A protein surface made largely of loops, with acidic and basic side chains close together and only scattered nonpolar groups, poses a difficult chemical problem. A binder must replace the water it strips from polar groups, and it cannot easily approach one charge without meeting its opposite. The site examined here, on a D-alanyl-D-alanine dipeptidase from Porphyromonadaceae, was of this kind, and the binder was an antibody Fv. All structures and outcomes described below were predicted by computation, and none was measured.

The target sequence was: MDVKMRAYGLVDISEVDSTIMVDLMYSRSDNFMQADVYEDFATAYLTPDFAAKIERAQQILREERGDRYSIIIYDAARPLSVQQRMWDLVKDTPSKVYVAPVSKRGGGRHNYGVAVDMSLYDKESGQPLDMGSPVDHFGIRAHINNEASLVKQGLITREAMKNRQYLFHLMDRVGLRPIRKEWWHFQERNSIREVREQNRLLDF

The starting Fv was: VH: QVQLQESGPGLVKPSQTLSLTCSFSGFPFNDIILSLGWIRQPSGKGLEWLAHINVNDIKHYNPSLKSRLTISKDTSKNQVSLKITSVTAADTAVYFCARYDAQDRNLDSWGQGTLVTVSS VL: DIQMTQSTSSLSASVGDRVTITCRASQSIRSYLNWYQQKPGKAVKLLIYWASSLQSGVPSRFSGSGSGTDYTLTISSLQQEDFATYFCQQNYNGPWTFGQGTKLEIK

In silico complex, binder last:
Amino acid sequence: MDVKMRAYGLVDISEVDSTIMVDLMYSRSDNFMQADVYEDFATAYLTPDFAAKIERAQQILREERGDRYSIIIYDAARPLSVQQRMWDLVKDTPSKVYVAPVSKRGGGRHNYGVAVDMSLYDKESGQPLDMGSPVDHFGIRAHINNEASLVKQGLITREAMKNRQYLFHLMDRVGLRPIRKEWWHFQERNSIREVREQNRLLDF
Amino acid sequence: QVQLQESGPGLVKPSQTLSLTCSFSGFPFNDIILSLGWIRQPSGKGLEWLAHINVNDIKHYNPSLKSRLTISKDTSKNQVSLKITSVTAADTAVYFCARYDAQDRNLDSWGQGTLVTVSS
Amino acid sequence: DIQMTQSTSSLSASVGDRVTITCRASQSIRSYLNWYQQKPGKAVKLLIYWASSLQSGVPSRFSGSGSGTDYTLTISSLQQEDFATYFCQQNYNGPWTFGQGTKLEIK
């Protein structure tokens, strides 16, 4: 898989900045699908331009918060073979709503190496910052732009709200935004049509 | 209302195979997020996870016991079963059936447990 | 395997007391920590998941906190029905493992 990722022009984020942490959640079986869909693959790849944005975000984080904190990447470039394996696991279940099928129009942003699932990690506590939910919590606690209401309802803490606000502000400064239902997913502001026209589908 | 009911043999002789059945009701077992599984508790001791299985027949076993464990399901009967081969006195425990939610990573519903004693 | 340690095996308290039960992991478990209540002859009950999230139907006097390796369950005002054994459990990595339990007894 590494050979094909590089042949498609992608870069290993750990080679771009070795201080960025990687822990691919779909290369383990403790995810919502209960399956390792990457099979012995645990390297985060991105397009060079997207990887540079992540590197810049890591530099800003270090300048503002010191070496205590780091970006941690839970998912990045996702080949269509992996997308298809995820779909095959969920397609006949209610959970199909959490996995996009491969479209005849092309893939999703992960399938082009221009999306990342990530958080901020605190090296002193030995864990990610509290963001109000784990990654891949698909309920209302994971939704963005409603954090004040979630705090009032007792669903997330005030600290989690502040941590999300910092994360979103950090990523905005490098041109990346979260999506409405997933605080952890970051992508560019371009349209999916633009993504599909400007990038190579990871059709392996 | 989610209900899980264990049934087992009560008494098993050493070297035999222990067979357990969990009957479940009150929820559809059709989502890949959900698993049913088995946890045991020897008298006066802690809990030990054994195995779980989901709707797509994805199975997970405690590695320390994997060679002796077989988990299976019969969705037409709303049942999940566990077999433990070559039992010894160390397998004497209360056996619980439980439902696992892989999204929130918790055991959100448990049965009352069934005692199995391994004795000559 | 990640070892879970509840250093107190038995704790005596009175109705109305504030009770704190601790749990330590042998490595960071990133808040993937659950608390369960066990009474003899009864189904085990989930109280807290993801370190601090209260399960539906669980009274608000129960709360969870902690991070990394150190976690606590707090009962703010102990009730008669709270006398039970309490277990922590990690589901971060490897086989799921449980603490040995803390039995909460009437003083």

Numbering ran sequentially along each chain. Binder residues are marked heavy or light, and unmarked residues belong to the target. At the start, the heavy chain lay over the target loop around Q34 and reached the helical residues L89, P94 and S95, while the light chain met D23 and the stretch from G126 to P134. Each variant was made from the best design so far, the incumbent, and compared with it.

With I to V at heavy position 32, the binder was predicted to hold the target more firmly, and this variant became the incumbent. The CDR-H1 isoleucine had rested against M33 and L89. Valine, one carbon smaller, kept the M33 contact and the backbone hydrogen bond to Q34 but no longer reached L89. These contacts did not explain the gain.

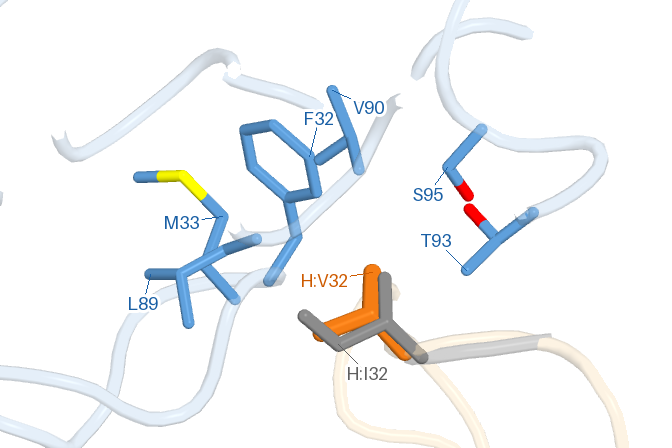
I to V at heavy position 32 is shown near M33 and L89, with the old side chain gray, the new one orange and target residues blue. Throughout, dashed lines are the polar contacts of just the one model drawn; the discussion ignores those that don't recur across predictions.

As a result of D to Y at heavy position 104 and Y to H at light position 92, predicted affinity decreased sharply, and the incumbent stayed. The original residues, in CDR-H3 and CDR-L3, had only grazed the target, the first at H137 and R141 and the second at D30. The variant could not be placed reliably on the target, so neither change could be singled out.

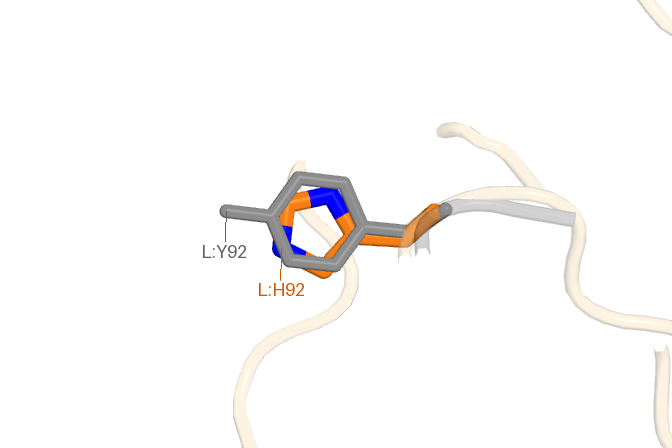
Y to H at light position 92 is overlaid on the incumbent's pose, with no target residue near enough to be drawn.

With Y to N at heavy position 100, the variant likely ranked below the incumbent in predicted binding and was set aside. The CDR-H3 tyrosine had lain against Q34, which asparagine scarcely reached. A new backbone hydrogen bond from heavy L34 to Q34 apparently did not make up for the ring's broad surface.

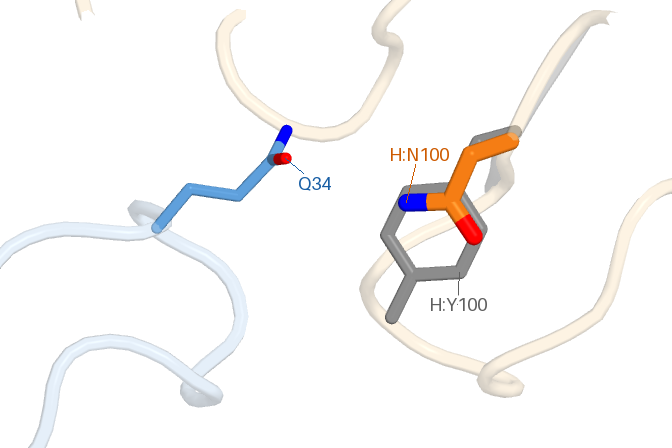
Y to N at heavy position 100 is shown beside Q34.

The variant with D to W at heavy position 31, modelled against the target, showed a loss in affinity and was not kept. This CDR-H1 aspartate had contacted P94 and hydrogen-bonded to S95. Tryptophan covered P94, S95 and Y98 without that bond, and heavy V32 shifted from M33 toward F32 and S95. A small polar group thus appeared to suit this spot better than added bulk.

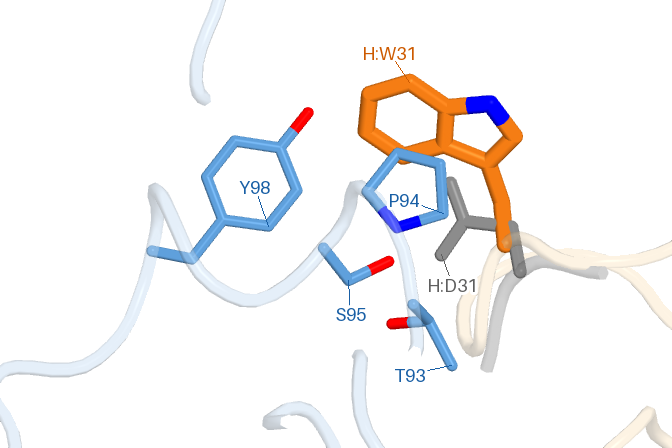
D to W at heavy position 31 is shown with P94, S95 and Y98.

Combining D to P at heavy position 31 with S to G at light position 31 seemed to diminish predicted affinity, so the incumbent stood. Proline lost the hydrogen bond to S95, and heavy V32 again met F32 and S95. In CDR-L1, glycine bonded to Q127 through its backbone, replacing the serine's bond. The resemblance to the tryptophan variant suggested the heavy change as the cause, without isolating it.

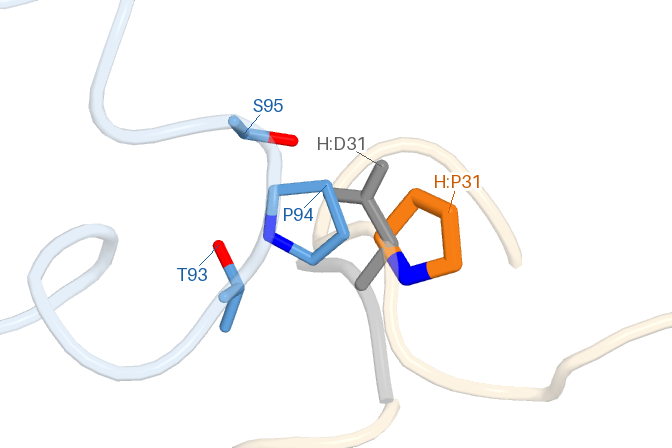
D to P at heavy position 31 is shown with T93, P94 and S95.

For the variant with I to T at heavy position 33, computed affinity held steady, and the incumbent was retained. Threonine, branched like isoleucine, still rested on F32. The backbone hydrogen bond from this CDR-H1 position to Q34 disappeared at no evident cost.

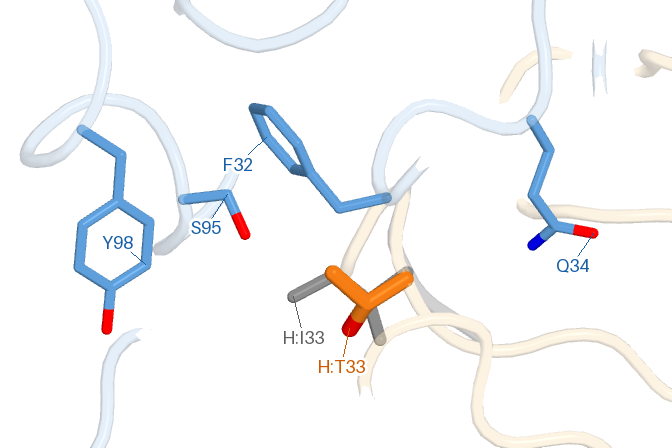
I to T at heavy position 33 is shown near F32 and Q34.

With S to G at light position 31 and G to Y at light position 94, the binder was expected to hold the target more firmly, and both changes entered the incumbent. Light G31 again bonded to Q127 through its backbone. In CDR-L3, where glycine had made no lasting contact, tyrosine lay against D30. Light R30 also reached Y121, while light Y71 bonded to Q127 and the light Y92 backbone to R28. The added ring was a plausible contributor, but it was never tried alone.

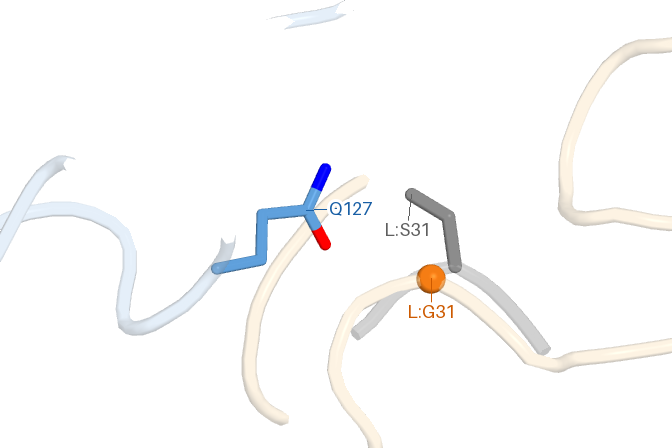
S to G at light position 31 is shown beside Q127.

As a result of D to F at heavy position 31 and R to Y at heavy position 105, modelled affinity fell steeply, and the pair was discarded. The CDR-H3 arginine, although close to the like charge of R28, had held D30 by a salt bridge and a hydrogen bond to its backbone. Tyrosine lay against P134 instead. Phenylalanine kept the P94 contact but not the bond to S95, and heavy V32 left M33. Both changes traded polar partnerships for aromatic surface, and either could have been costly.

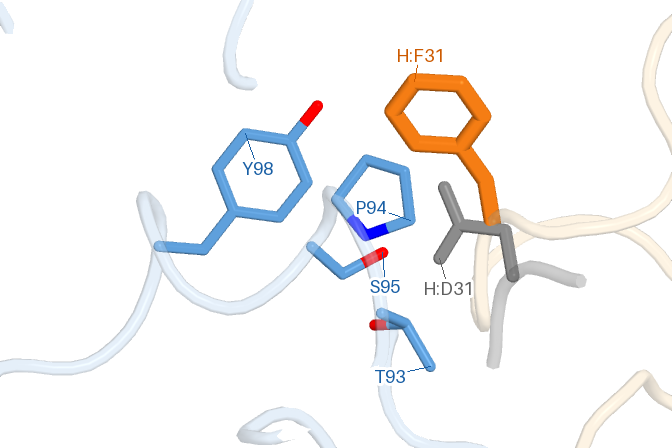
D to F at heavy position 31 is shown with P94, S95 and Y98.

With N to R at light position 93, the variant likely ranked above the incumbent in predicted binding, and replaced it. The CDR-L3 asparagine had hydrogen-bonded to R28. Arginine lay against R28 and formed salt bridges with D23 and D30, whose negative charges presumably outweighed the repulsion. Heavy H60 gained a hydrogen bond to S29, while the bonds from light Y71 and light Y92 were lost.

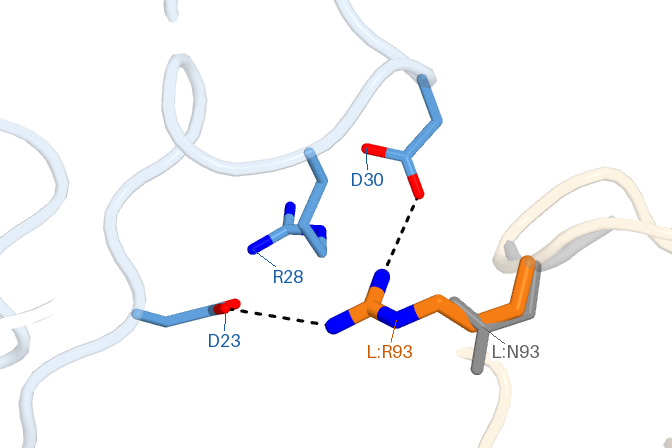
N to R at light position 93 is shown among D23, R28 and D30.

The variant with R to S at light position 93 and Y to H at light position 94 gave a loss in computed affinity and was dropped. Serine, short and neutral, could not maintain the salt bridges, and histidine only brushed S29 where tyrosine had covered D30. Heavy H60 also lost its bond to the Q34 backbone. The retreat from the acidic residues probably accounted for the result, though each change's share was unknown.

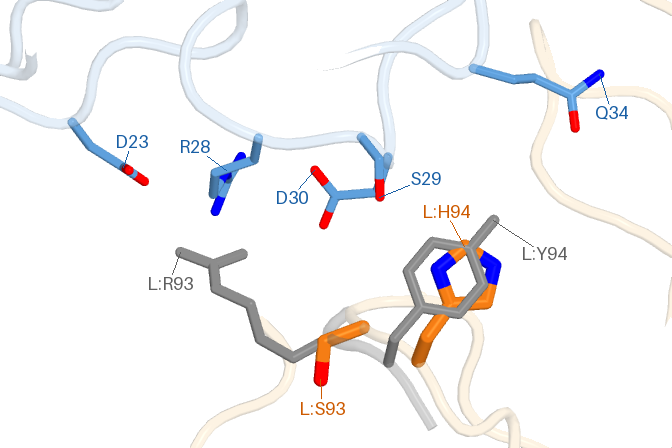
R to S at light position 93 and Y to H at light position 94 are shown with D23, R28, S29 and D30.

Changing S to A at heavy position 35 seemed to leave predicted affinity intact, and the incumbent remained. Removing this CDR-H1 hydroxyl removed a hydrogen bond to Q34, and heavy H60 lost its bond to the Q34 backbone. Compensation may have come from a new backbone bond between heavy L34 and Q34, and from contacts of heavy N56 with L89 and heavy Q103 with F138.

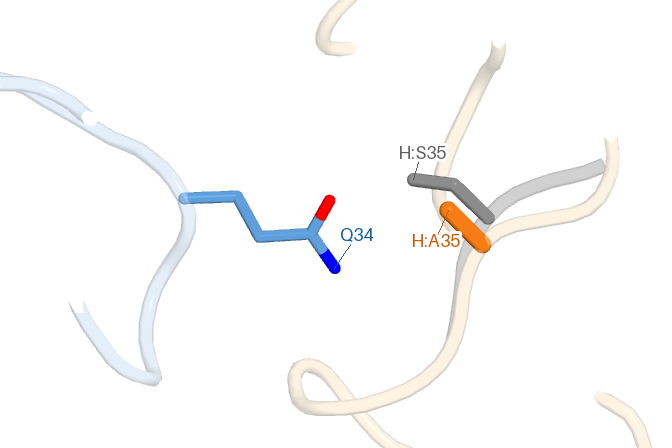
S to A at heavy position 35 is shown beside Q34.

For the variant with R to Y at light position 93, predicted affinity declined, so arginine was kept. Tyrosine made only glancing contact with R28 and D30 and offered no salt bridge. This single change suggested that size could not substitute for a positive charge within reach of the aspartates.

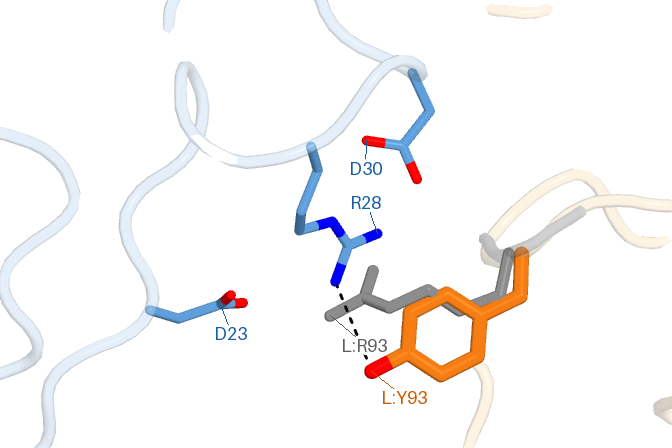
R to Y at light position 93 is shown among D23, R28 and D30.

With D to E at heavy position 104, the modelled binder held the target about as firmly, and the change was not adopted. Aspartate had hardly reached H137, whereas the longer glutamate hydrogen-bonded to it and formed a salt bridge with R141. The cost of desolvating and ordering a flexible side chain may have cancelled the benefit.

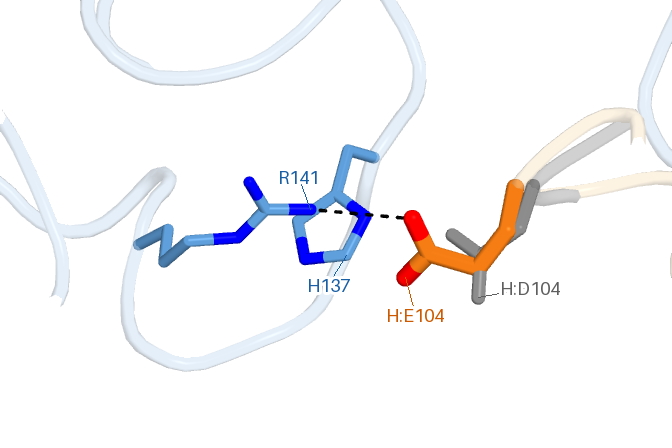
D to E at heavy position 104 is shown with H137 and R141.

As a result of D to V at heavy position 31 and N to S at heavy position 56, expected affinity decreased, and the incumbent stood. In CDR-H2, serine preserved the asparagine's hydrogen bond to the L89 backbone. Valine lost the bond to S95 and most of the contact with P94, making it the likelier cause, though not an isolated one. The heavy H60 bond to S29 and the light Y94 contact with D30 also lapsed.

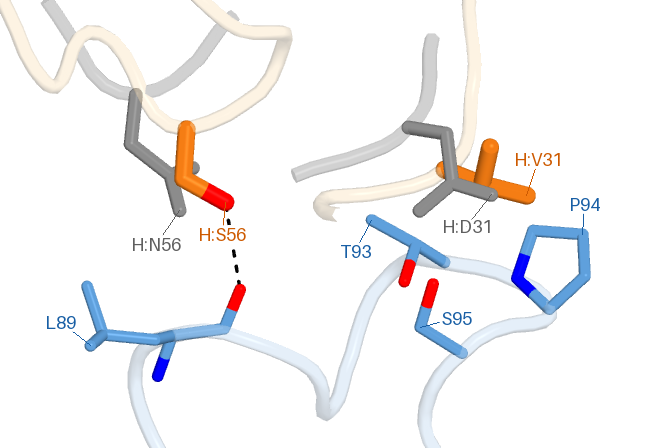
D to V at heavy position 31 and N to S at heavy position 56 are shown with L89, P94 and S95.

With L to D at heavy position 34, the variant likely ranked far below the incumbent in predicted binding and was rejected. Leucine had only skimmed Q34 and aspartate made no stable contact, so direct interactions explained little. Contacts shifted in both chains, however, with heavy V32 losing M33, heavy H60 its bond to S29, and light W50 its contact with G132. The leucine may have supported CDR-H1 from within, where a charge would be poorly tolerated.

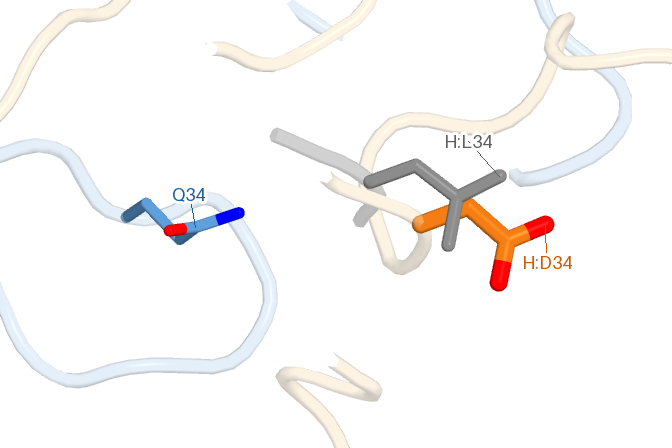
L to D at heavy position 34 is shown near the target's Q34.

The variant with S to A at heavy position 35 and S to T at light position 53 showed essentially no change in computed affinity and was not carried forward. Alanine again gave up the bond to Q34 as the heavy L34 backbone supplied another. In CDR-L2, threonine remained at the fringe of R141, as serine had.

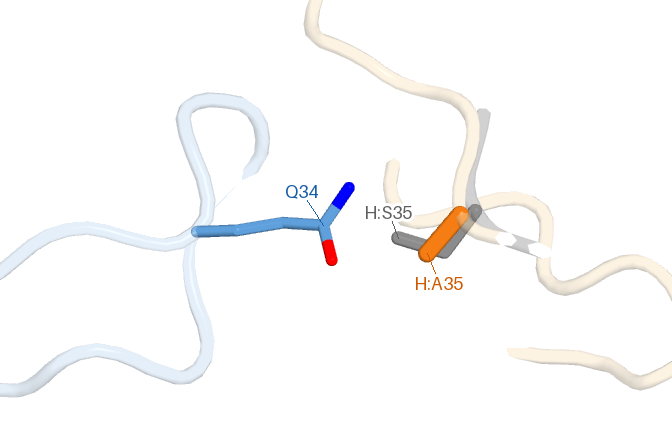
S to A at heavy position 35 is shown with Q34.

Changing I to E at heavy position 58 seemed to preserve predicted affinity, leaving the incumbent in place. The CDR-H2 isoleucine had sat loosely near M33, Q34, A35 and L89. Glutamate settled against A35, while heavy H60 lost its bond to the Q34 backbone. The position appeared peripheral enough to accept a charge.

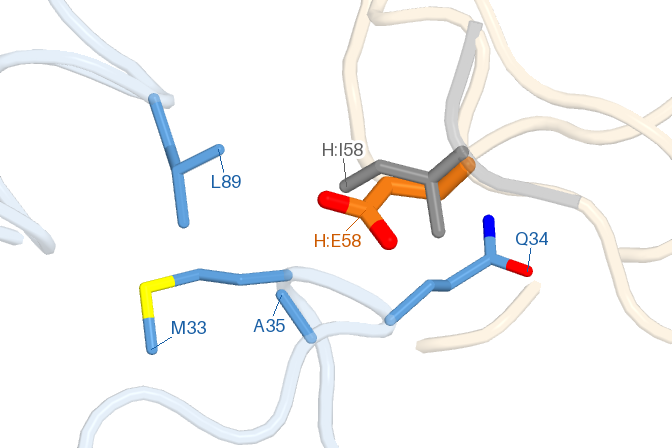
I to E at heavy position 58 is shown with M33, Q34, A35 and L89.

The best design overall carried I to V at heavy position 32, together with S to G at position 31, N to R at position 93 and G to Y at position 94 of the light chain. It ranked far above the start in predicted binding, and its interface was modelled with confidence.

Its sequence was: VH: QVQLQESGPGLVKPSQTLSLTCSFSGFPFNDVILSLGWIRQPSGKGLEWLAHINVNDIKHYNPSLKSRLTISKDTSKNQVSLKITSVTAADTAVYFCARYDAQDRNLDSWGQGTLVTVSS VL: DIQMTQSTSSLSASVGDRVTITCRASQSIRGYLNWYQQKPGKAVKLLIYWASSLQSGVPSRFSGSGSGTDYTLTISSLQQEDFATYFCQQNYRYPWTFGQGTKLEIK

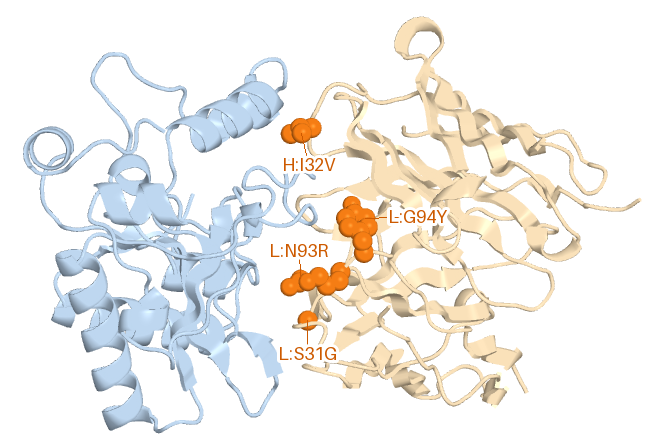
The whole final complex is shown with the target pale blue, the binder pale orange and the side chains that differ from the start as orange spheres.

Taken together, the predictions favored long, positively charged side chains facing the target's aspartates, with light R93 bridging D23 and D30, flanked by light R30 at D23 and heavy R105 at D30. They also favored the ring of heavy Y100 against Q34, aspartate at heavy position 31 beside P94 and S95, valine over isoleucine at heavy position 32, and light Y94 and light G31 as a pair. Light W50 covered G132 to P134 in the final design, although it was never varied. Heavy positions 33, 35, 58 and 104 and light position 53 tolerated the changes tried, without benefit. The predictions disfavored variants that replaced the arginines facing D30 with neutral residues, removed the ring at heavy position 100 or made heavy position 31 nonpolar, and they strongly disfavored aspartate in place of heavy L34, however little that leucine touched the target.